# Shaping a helical minibinder against a DUF3293 protein

The surface that the binder covers is a stretch of β-strands bordered by loops, with part of a helix at its edge. It belongs to a DUF3293 domain-containing protein from Pirellulaceae, and it mixes aromatic and aliphatic side chains with polar and charged ones. The binder is a helical miniprotein of 84 residues.

Target sequence: MSMDDLPKDPASSHKPMRWGTLVEAYQQAVYWCELPEQYVAIRIGQMHPTLDSALAQHAIHDWAYITAYNPFSQRSTPQQNRAMNRQLADDLGRRGYTYWRGSGIDLAGAWPPEASFLVLGIDRVVACDLARTYDQNAIVAGHIGEAAELIVLSNPSSPHSA

Starting binder: SSKEVSAMVSELERLIDEGSDDAPEQAEKLVKKLLKAYQKPEQKVYLSAALRYLAEKAEENANETGKEIVKRLLKILKKAVAKL

In silico complex, binder last:
């Protein structure tokens, strides 16, 4: 982030949103992804033929969209977020996953974009467990020919639990 | 269309990566063209997210001209998004 784009008071008022508001924000977000030859905007509850076609070219049927940004859905510094995402990328590489880069966008503007990875061929349980190790409250997952799904990882009765 | 947006984002990435003397002016023209083509608020947010992604890459990989390109483009988009 350039110095000209830094907010003058970036973290002074940030507290965790109510759980319902947070989940709604995730459901309304755009999950941007850089495919090998084009970009796709993934929306919860929609099908994405362009993504499905790219996955099929790799003989892949399942995917998950994961970030390490802002653990516990609390704003971290850009430096911390980049460091955590480098760690997640290293984890994905050690596990042998191919991934495409992206960014989760809060259309309401309450959160800055979150750099993310669309992970090819990952089992949903594994994706959820991985995201929990990075203290994430939700991921996006999908299967070719089906709508993208939001998977909420936190228990509603434990608001700070990963 | 997603193909048109994808092509323009890829061209912005190329300009940032090259960081040649005339790349800043070319990149500005391209972003302004995108903003004229994509008037809806959600379309401008998509472009802002794409540029923020490219900014992350430029901080690690680009020369000083490439970093300056990203700075200029984010300023243009921030101004355009703020008017929504």
């Amino acid at each position: 982030m350039s110095m000209d784009d830094l907010p003058k008071d970036p973290a002074s008022s940030h507290k965790p949103m109510r759980w319902g508001t947070l989940v709604e924000a995730y459901q309304q977000a755009v999950y941007w992804c850089e495919l090998p030859e084009q970009y796709v905007a993934i929306r919860i509850g929609q099908m994405h033929p362009t993504l499905d076609s790219a996955l099929a070219q790799h003989a892949i049927h399942d995917w998950a969209y994961i970030t390490a940004y802002n653990p516990f859905s609390q704003r971290s510094t850009p430096q911390q977020n980049r460091a955590m995402n480098r760690q997640l990328a290293d984890d994905l590489g050690r596990r042998g996953y191919t991934y495409w880069r992206g960014s989760g966008i809060d259309l309401a503007g309450a959160w800055p974009p979150e750099a993310s990875f669309l992970v090819l061929g990952i089992d949903r349980v594994v994706a959820c467990d991985l995201a929990r190790t990075y203290d994430q409250n939700a991921i996006v997952a999908g299967h070719i020919g089906e709508a993208a799904e939001l998977i909420v990882l936190s228990n509603p009765s434990s608001p700070h639990s990963a | 269309s997603s193909k048109e947006v994808s092509a323009m984002v890829s061209e912005l990435e190329r300009l940032i990566d090259e960081g040649s003397d005339d790349a800043p002016e070319q990149a500005e023209k391209l972003v302004k063209k995108l903003l004229k083509a994509y008037q809806k608020p959600e379309q401008k947010v998509y472009l802002s997210a794409a540029l923020r992604y490219l900014a992350e890459k430029a901080e690690e990989n680009a020369n000083e001209t490439g970093k300056e390109i990203v700075k200029r483009l984010l300023k243009i988009l921030k101004k355009a998004v703020a008017k929504l």

All structures and binding outcomes here are computed, not measured. Each design makes one or two swaps in the template, the best binder so far, and is compared with it.

## Design 1: Glu13→Ile and Tyr53→Glu

With Glu13→Ile in binder helix 1 and Tyr53→Glu in helix 3, the design comes out behind in the prediction. Neither it nor the starting binder can be placed reliably on the target, so no contact explains the difference. The starting binder remains the template.

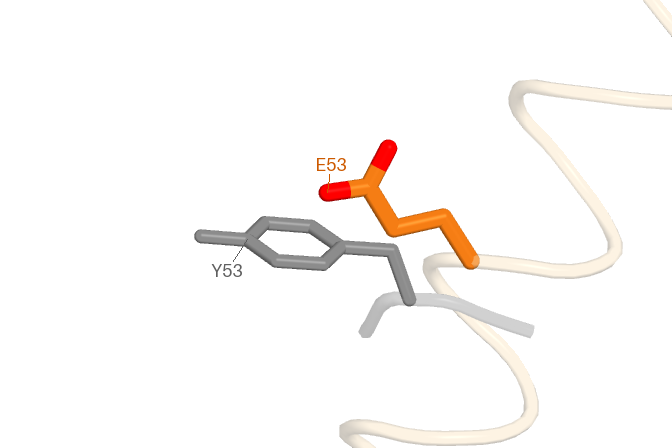
Tyr53→Glu, with the old binder laid onto the new pose, the old side chain gray and the new one orange; target residues, blue in close-ups, are too distant to appear. Each close-up shows one of several predicted models, with close polar atoms joined by dashes; some don't hold up in repeat predictions, and the text doesn't count them.

## Design 2: Ser6→Glu and Ala50→Tyr

Ser6→Glu in helix 1 and Ala50→Tyr in helix 3 are together predicted to weaken binding. One adds charge and the other a bulky ring, but the binder's placement is too uncertain to blame either. Both are dropped.

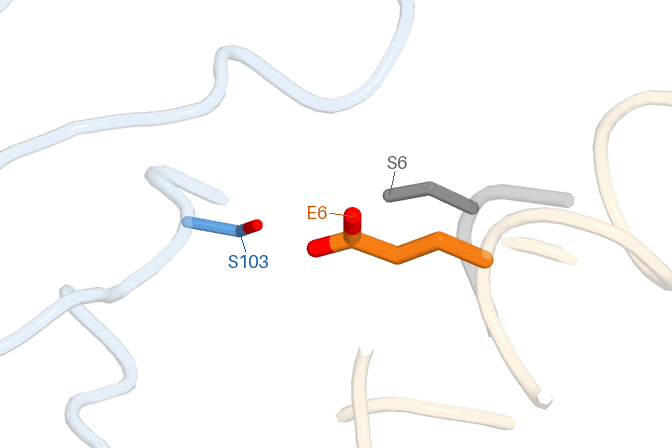
Ser6→Glu in superposed binders, with target Ser103.

## Design 3: Val5→Tyr and Ala49→Tyr

The modelled interface deteriorates when Val5→Tyr in helix 1 accompanies Ala49→Tyr in helix 3. Tyrosines can bury a large area, yet these bring no well-defined binding mode, and the template stands.

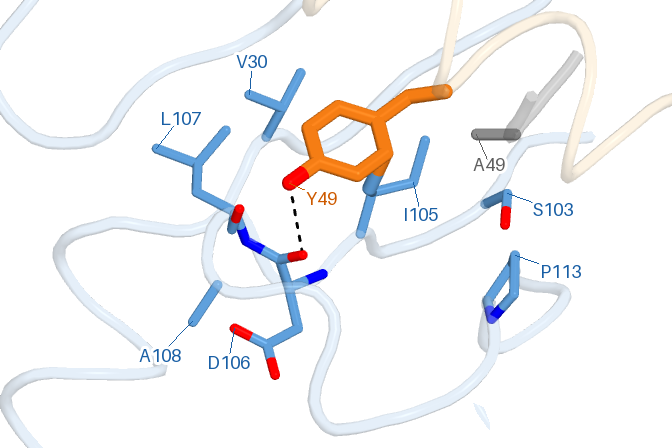
Ala49→Tyr, with target residues including Val30, Ile105, Leu107 and Pro113.

## Design 4: Tyr53→Lys

Tyr53→Lys alone makes the modelled interaction weaker and is not kept. A flexible, positive side chain replaces a ring on helix 3. Losing hydrophobic surface may be the cost, though there are no dependable contacts to confirm this.

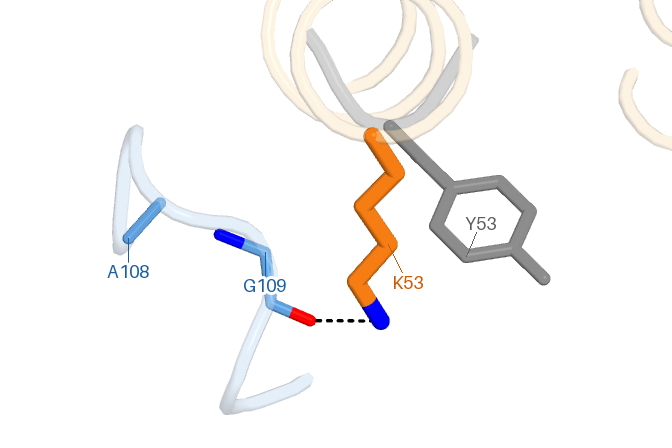
Tyr53→Lys in superposed binders, with target Ala108 and Gly109.

## Design 5: Val9→Lys and Arg52→Ile

Pairing Val9→Lys with Arg52→Ile puts the design behind in the prediction. In effect, a positive charge moves from helix 3 to helix 1. The docking remains ambiguous, leaving the cause unknown and the template unchanged.

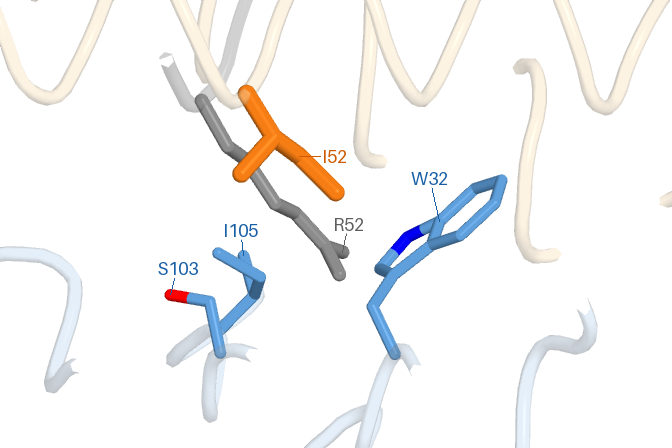
Arg52→Ile in superposed binders, with target Trp32, Ser103 and Ile105.

## Design 6: Glu42→Tyr and Glu59→Val

Glu42→Tyr and Glu59→Val, far apart along helix 3, are predicted to weaken binding. Trading these acids for more hydrophobic residues does not settle the binder in any trustworthy position, and neither swap is retained.

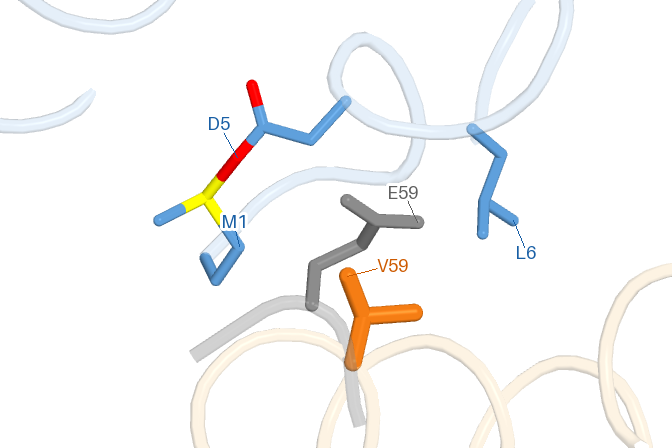
Glu59→Val in superposed binders, with target Met1, Asp5 and Leu6.

## Design 7: Ala50→Leu

After Ala50→Leu in helix 3, the modelled interface deteriorates, so alanine stays. Contacts cannot be assigned, but this result and the tyrosine of design 2 are both consistent with limited room at position 50.

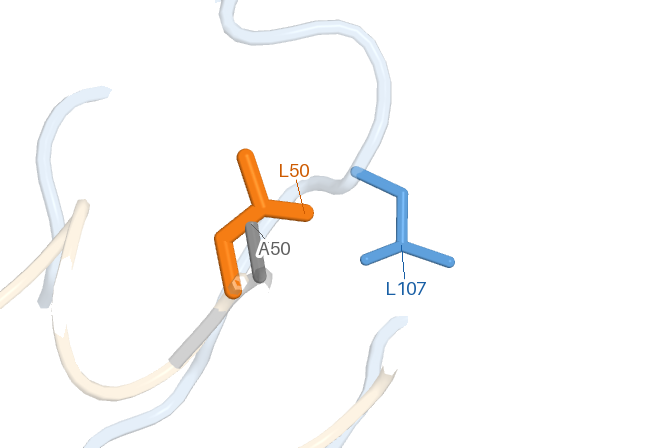
Ala50→Leu in superposed binders, with target Leu107.

## Design 8: Ala49→Leu

The neighbouring swap, Ala49→Leu, comes out behind in the prediction and is set aside. As in design 3, a larger residue at position 49 accompanies a loss. Crowding is plausible, although the geometry is too uncertain to show it.

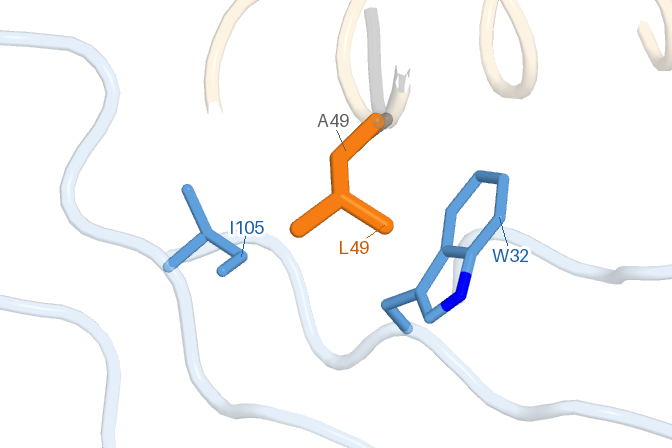
Ala49→Leu in superposed binders, with target Trp32 and Ile105.

## Design 9: Glu56→His

With Glu56→His in helix 3, the modelled interaction gets far stronger, and this design becomes the template. The binder now takes a well-defined position, with His56 resting against Pro113 in a target loop.

An imidazole ring offers a flat face that suits a proline ring, whereas a carboxylate is costly to withdraw from water. The gain may reflect the new packing, the removal of negative charge, or both.

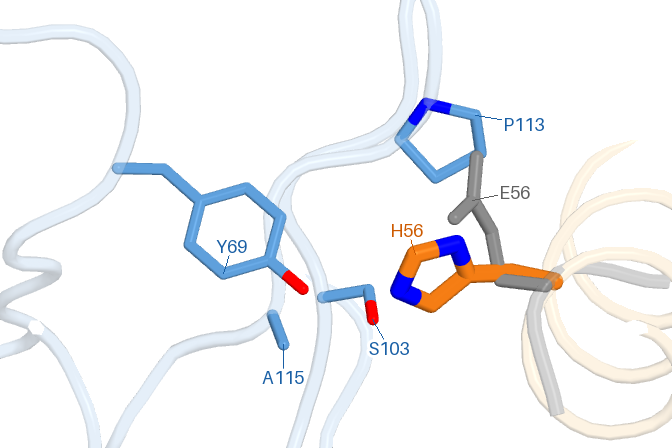
Glu56→His in superposed binders, with target Tyr69, Ser103, Pro113 and Ala115.

## Design 10: Ser2→Asn and Leu47→Val

The modelled interface improves with Ser2→Asn in helix 1 and Leu47→Val in helix 3, and both carry forward. Ser2 grazes target Gln38 and Thr50, while Asn2 only brushes Gln38. Position 47 makes no lasting target contact in either form.

The larger changes lie elsewhere. Binder Tyr46 gains packing against target Tyr39 and Val40, plus a hydrogen bond to the Tyr39 backbone. Binder Tyr53 loses its hydrogen bond and packing with target Glu34, and binder Glu60 its salt bridge with target Arg82. The swaps may help indirectly by reseating the binder, but their effects cannot be separated.

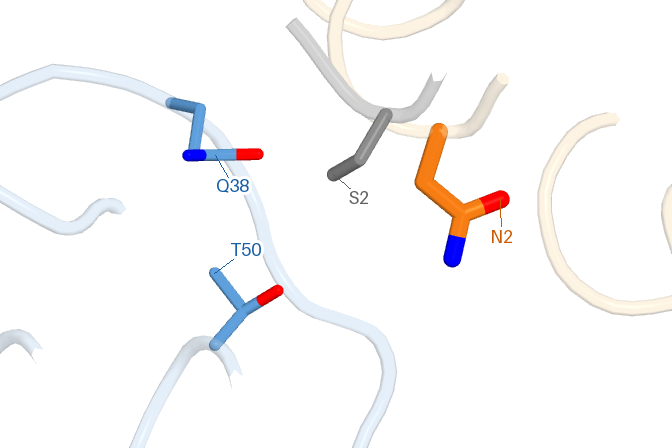
Ser2→Asn, with target Gln38 and Thr50.

## Design 11: Val45→Tyr and Arg52→Tyr

Val45→Tyr and Arg52→Tyr, both in helix 3, are predicted to weaken binding greatly. In the template, Val45 lies against target Arg43 and Leu107, while Arg52 lies along target Ile105 and Leu107 and hydrogen-bonds to the Leu107 backbone.

With the tyrosines, the binder loses its defined placement. Rigid rings may fit poorly around this loop, though either swap could be responsible. The template is kept.

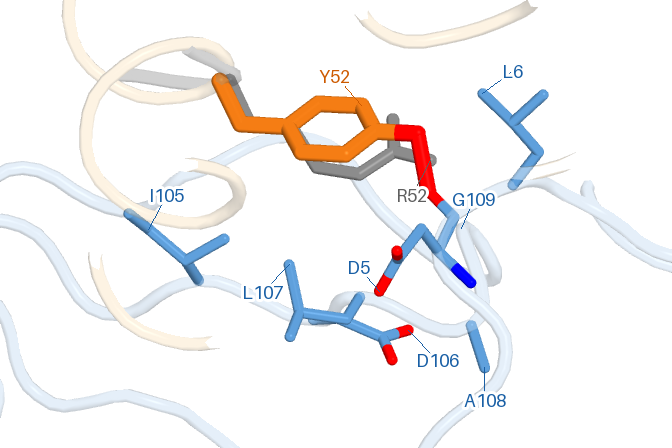
Arg52→Tyr, with target Asp5, Leu6 and Ile105 through Gly109.

## Design 12: Ser6→His and Tyr53→Met

Combining Ser6→His in helix 1 with Tyr53→Met in helix 3 brings the design out ahead in the prediction, making it the template. Ser6 touches target Gln38 and hydrogen-bonds to the Tyr39 backbone. His6 packs against both residues but bonds to the backbone of target Glu37.

Tyr53 contacts target Trp32 and Tyr39, whereas Met53 keeps only Trp32. Binder Tyr46 also loses its backbone hydrogen bond and its contacts with target Val40 and Ala41. This comparison alone cannot say which swap helps.

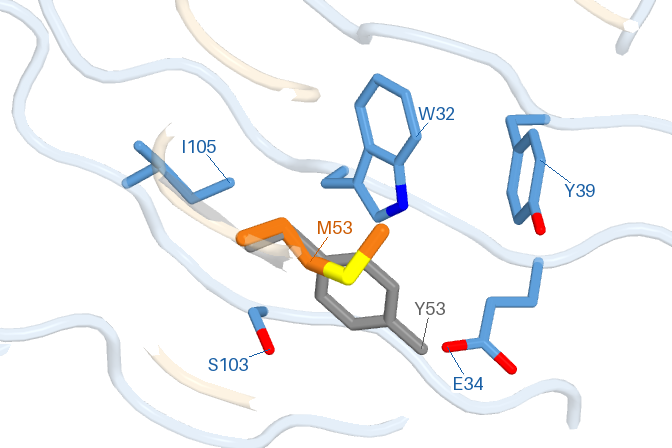
Tyr53→Met, with target Trp32, Glu34, Tyr39, Ser103 and Ile105.

## Design 13: His6→Ser

His6→Ser in helix 1 makes the modelled interaction stronger and enters the template. Serine gives up histidine's bond to target Glu37 and its packing on Tyr39, but still touches Gln38. Both Ser6 and binder Tyr46 regain hydrogen bonds to the Tyr39 backbone, suggesting that a small polar residue fits this strand better.

The binder now differs from design 10 only by Tyr53→Met, which isolates that swap as beneficial. Flexible, sulfur-containing methionine may adapt to the indole of target Trp32 better than tyrosine does, without the charge of the lysine or glutamate tried earlier.

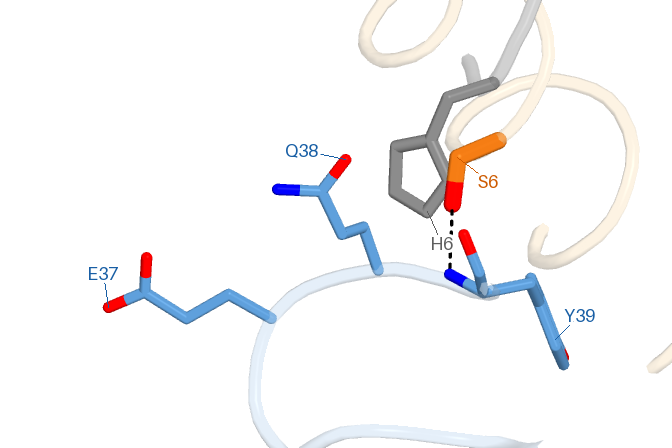
His6→Ser, with target Glu37, Gln38 and Tyr39.

## Design 14: Ala49→Leu and His56→Tyr

With Ala49→Leu and His56→Tyr in helix 3, the modelled interface deteriorates sharply. In the template, Ala49 nestles among target Val30, Trp32 and Ile105, and His56 meets Pro113. After the swaps, no reliable binding mode remains.

Leucine may overfill the space around alanine, in line with design 8, but tyrosine may also be a poor substitute for histidine. Neither is adopted.

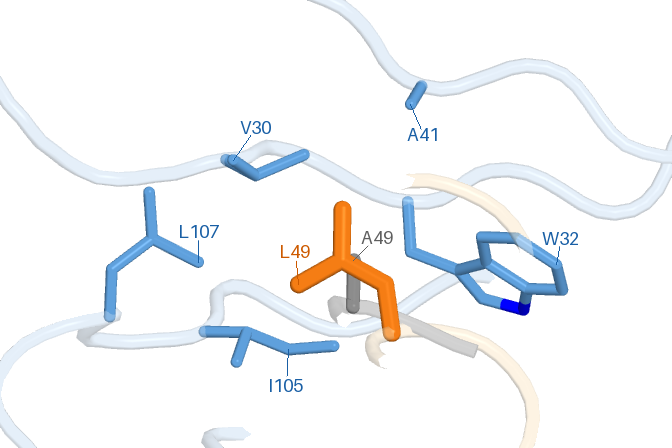
Ala49→Leu, with target Val30, Trp32, Ala41, Ile105 and Leu107.

## Design 15: Tyr46→Ile

Tyr46→Ile in helix 3 is predicted to weaken binding, so tyrosine stays. Isoleucine still touches target Trp32, but it is shorter and has no hydroxyl, and both the packing and the hydrogen bond with target Tyr39 disappear.

Helix 1 changes its contacts too. Binder Ser6 and Val9 lose their hold on the target's Gln38–Tyr39 segment, and Asn2 and Val5 engage it instead. Tyr46 therefore seems to help align the binder along the strand.

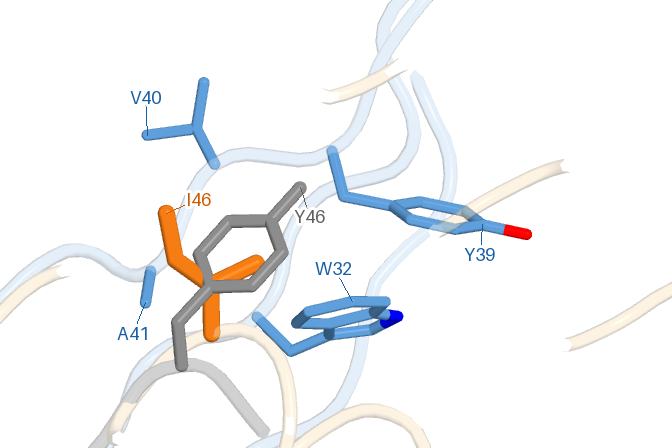
Tyr46→Ile, with target Trp32, Tyr39, Val40 and Ala41.

## Design 16: Glu13→Asp and Glu60→Ala

Glu13→Asp in helix 1 and Glu60→Ala in helix 3 come out about level in the prediction, and the template is unchanged. Like glutamate, Asp13 hydrogen-bonds to target Tyr39 and sits near the similarly charged Glu34. Glu60 only skims target Tyr69 and Arg82, and Ala60 has no persistent contact.

Binder Val9 gains contact with target Trp32, while Ser6 leaves Gln38 and both Ser6 and Tyr46 lose their bonds to the Tyr39 backbone. These changes may offset one another, or those bonds may be dispensable.

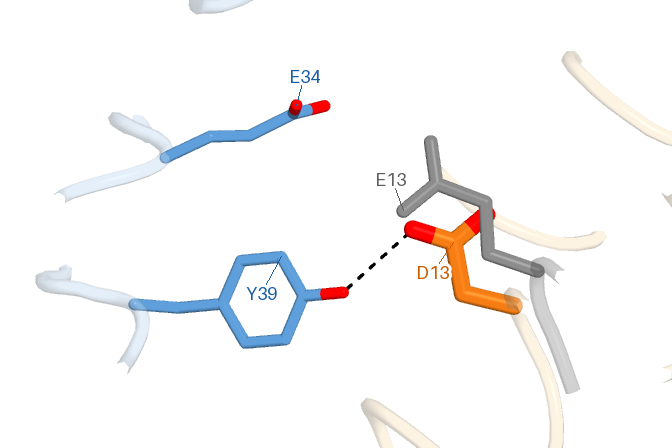
Glu13→Asp, with target Glu34 and Tyr39.

## The resulting binder

The best binder overall is design 13, far ahead of the start in the prediction and with a confidently modelled interface. It carries Ser2→Asn, Leu47→Val, Tyr53→Met and Glu56→His.

Final binder: SNKEVSAMVSELERLIDEGSDDAPEQAEKLVKKLLKAYQKPEQKVYVSAALRMLAHKAEENANETGKEIVKRLLKILKKAVAKL

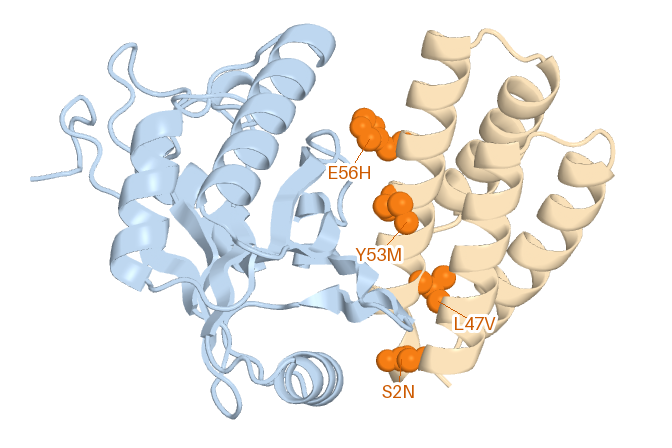
The whole final complex, with the target pale blue, the binder pale orange and side chains that differ from the start as orange spheres.

## What this target wants from a binder

The predictions favor a helix 3 that fits closely over the target's hydrophobic strands and adjoining loop. The clearest preference is for histidine over glutamate at binder position 56, against target Pro113. Around target Trp32, they favor flexible methionine at 53, tyrosine at 46 and small alanines at 49 and 50. Binder Val45 and Arg52 flank target Leu107, and binder Glu64 forms a salt bridge with target Arg82, though none of these is tested alone.

On helix 1, the favored arrangement surrounds target Tyr39 with small, polar Ser6, hydrophobic Val9 and a hydrogen-bonding residue at 13.

The predictions argue against bulk at 49 or 50, charge at 53, histidine at 6, isoleucine at 46 and paired tyrosines at 45 and 52. On this surface they appear to reward close fit more than added hydrophobic size.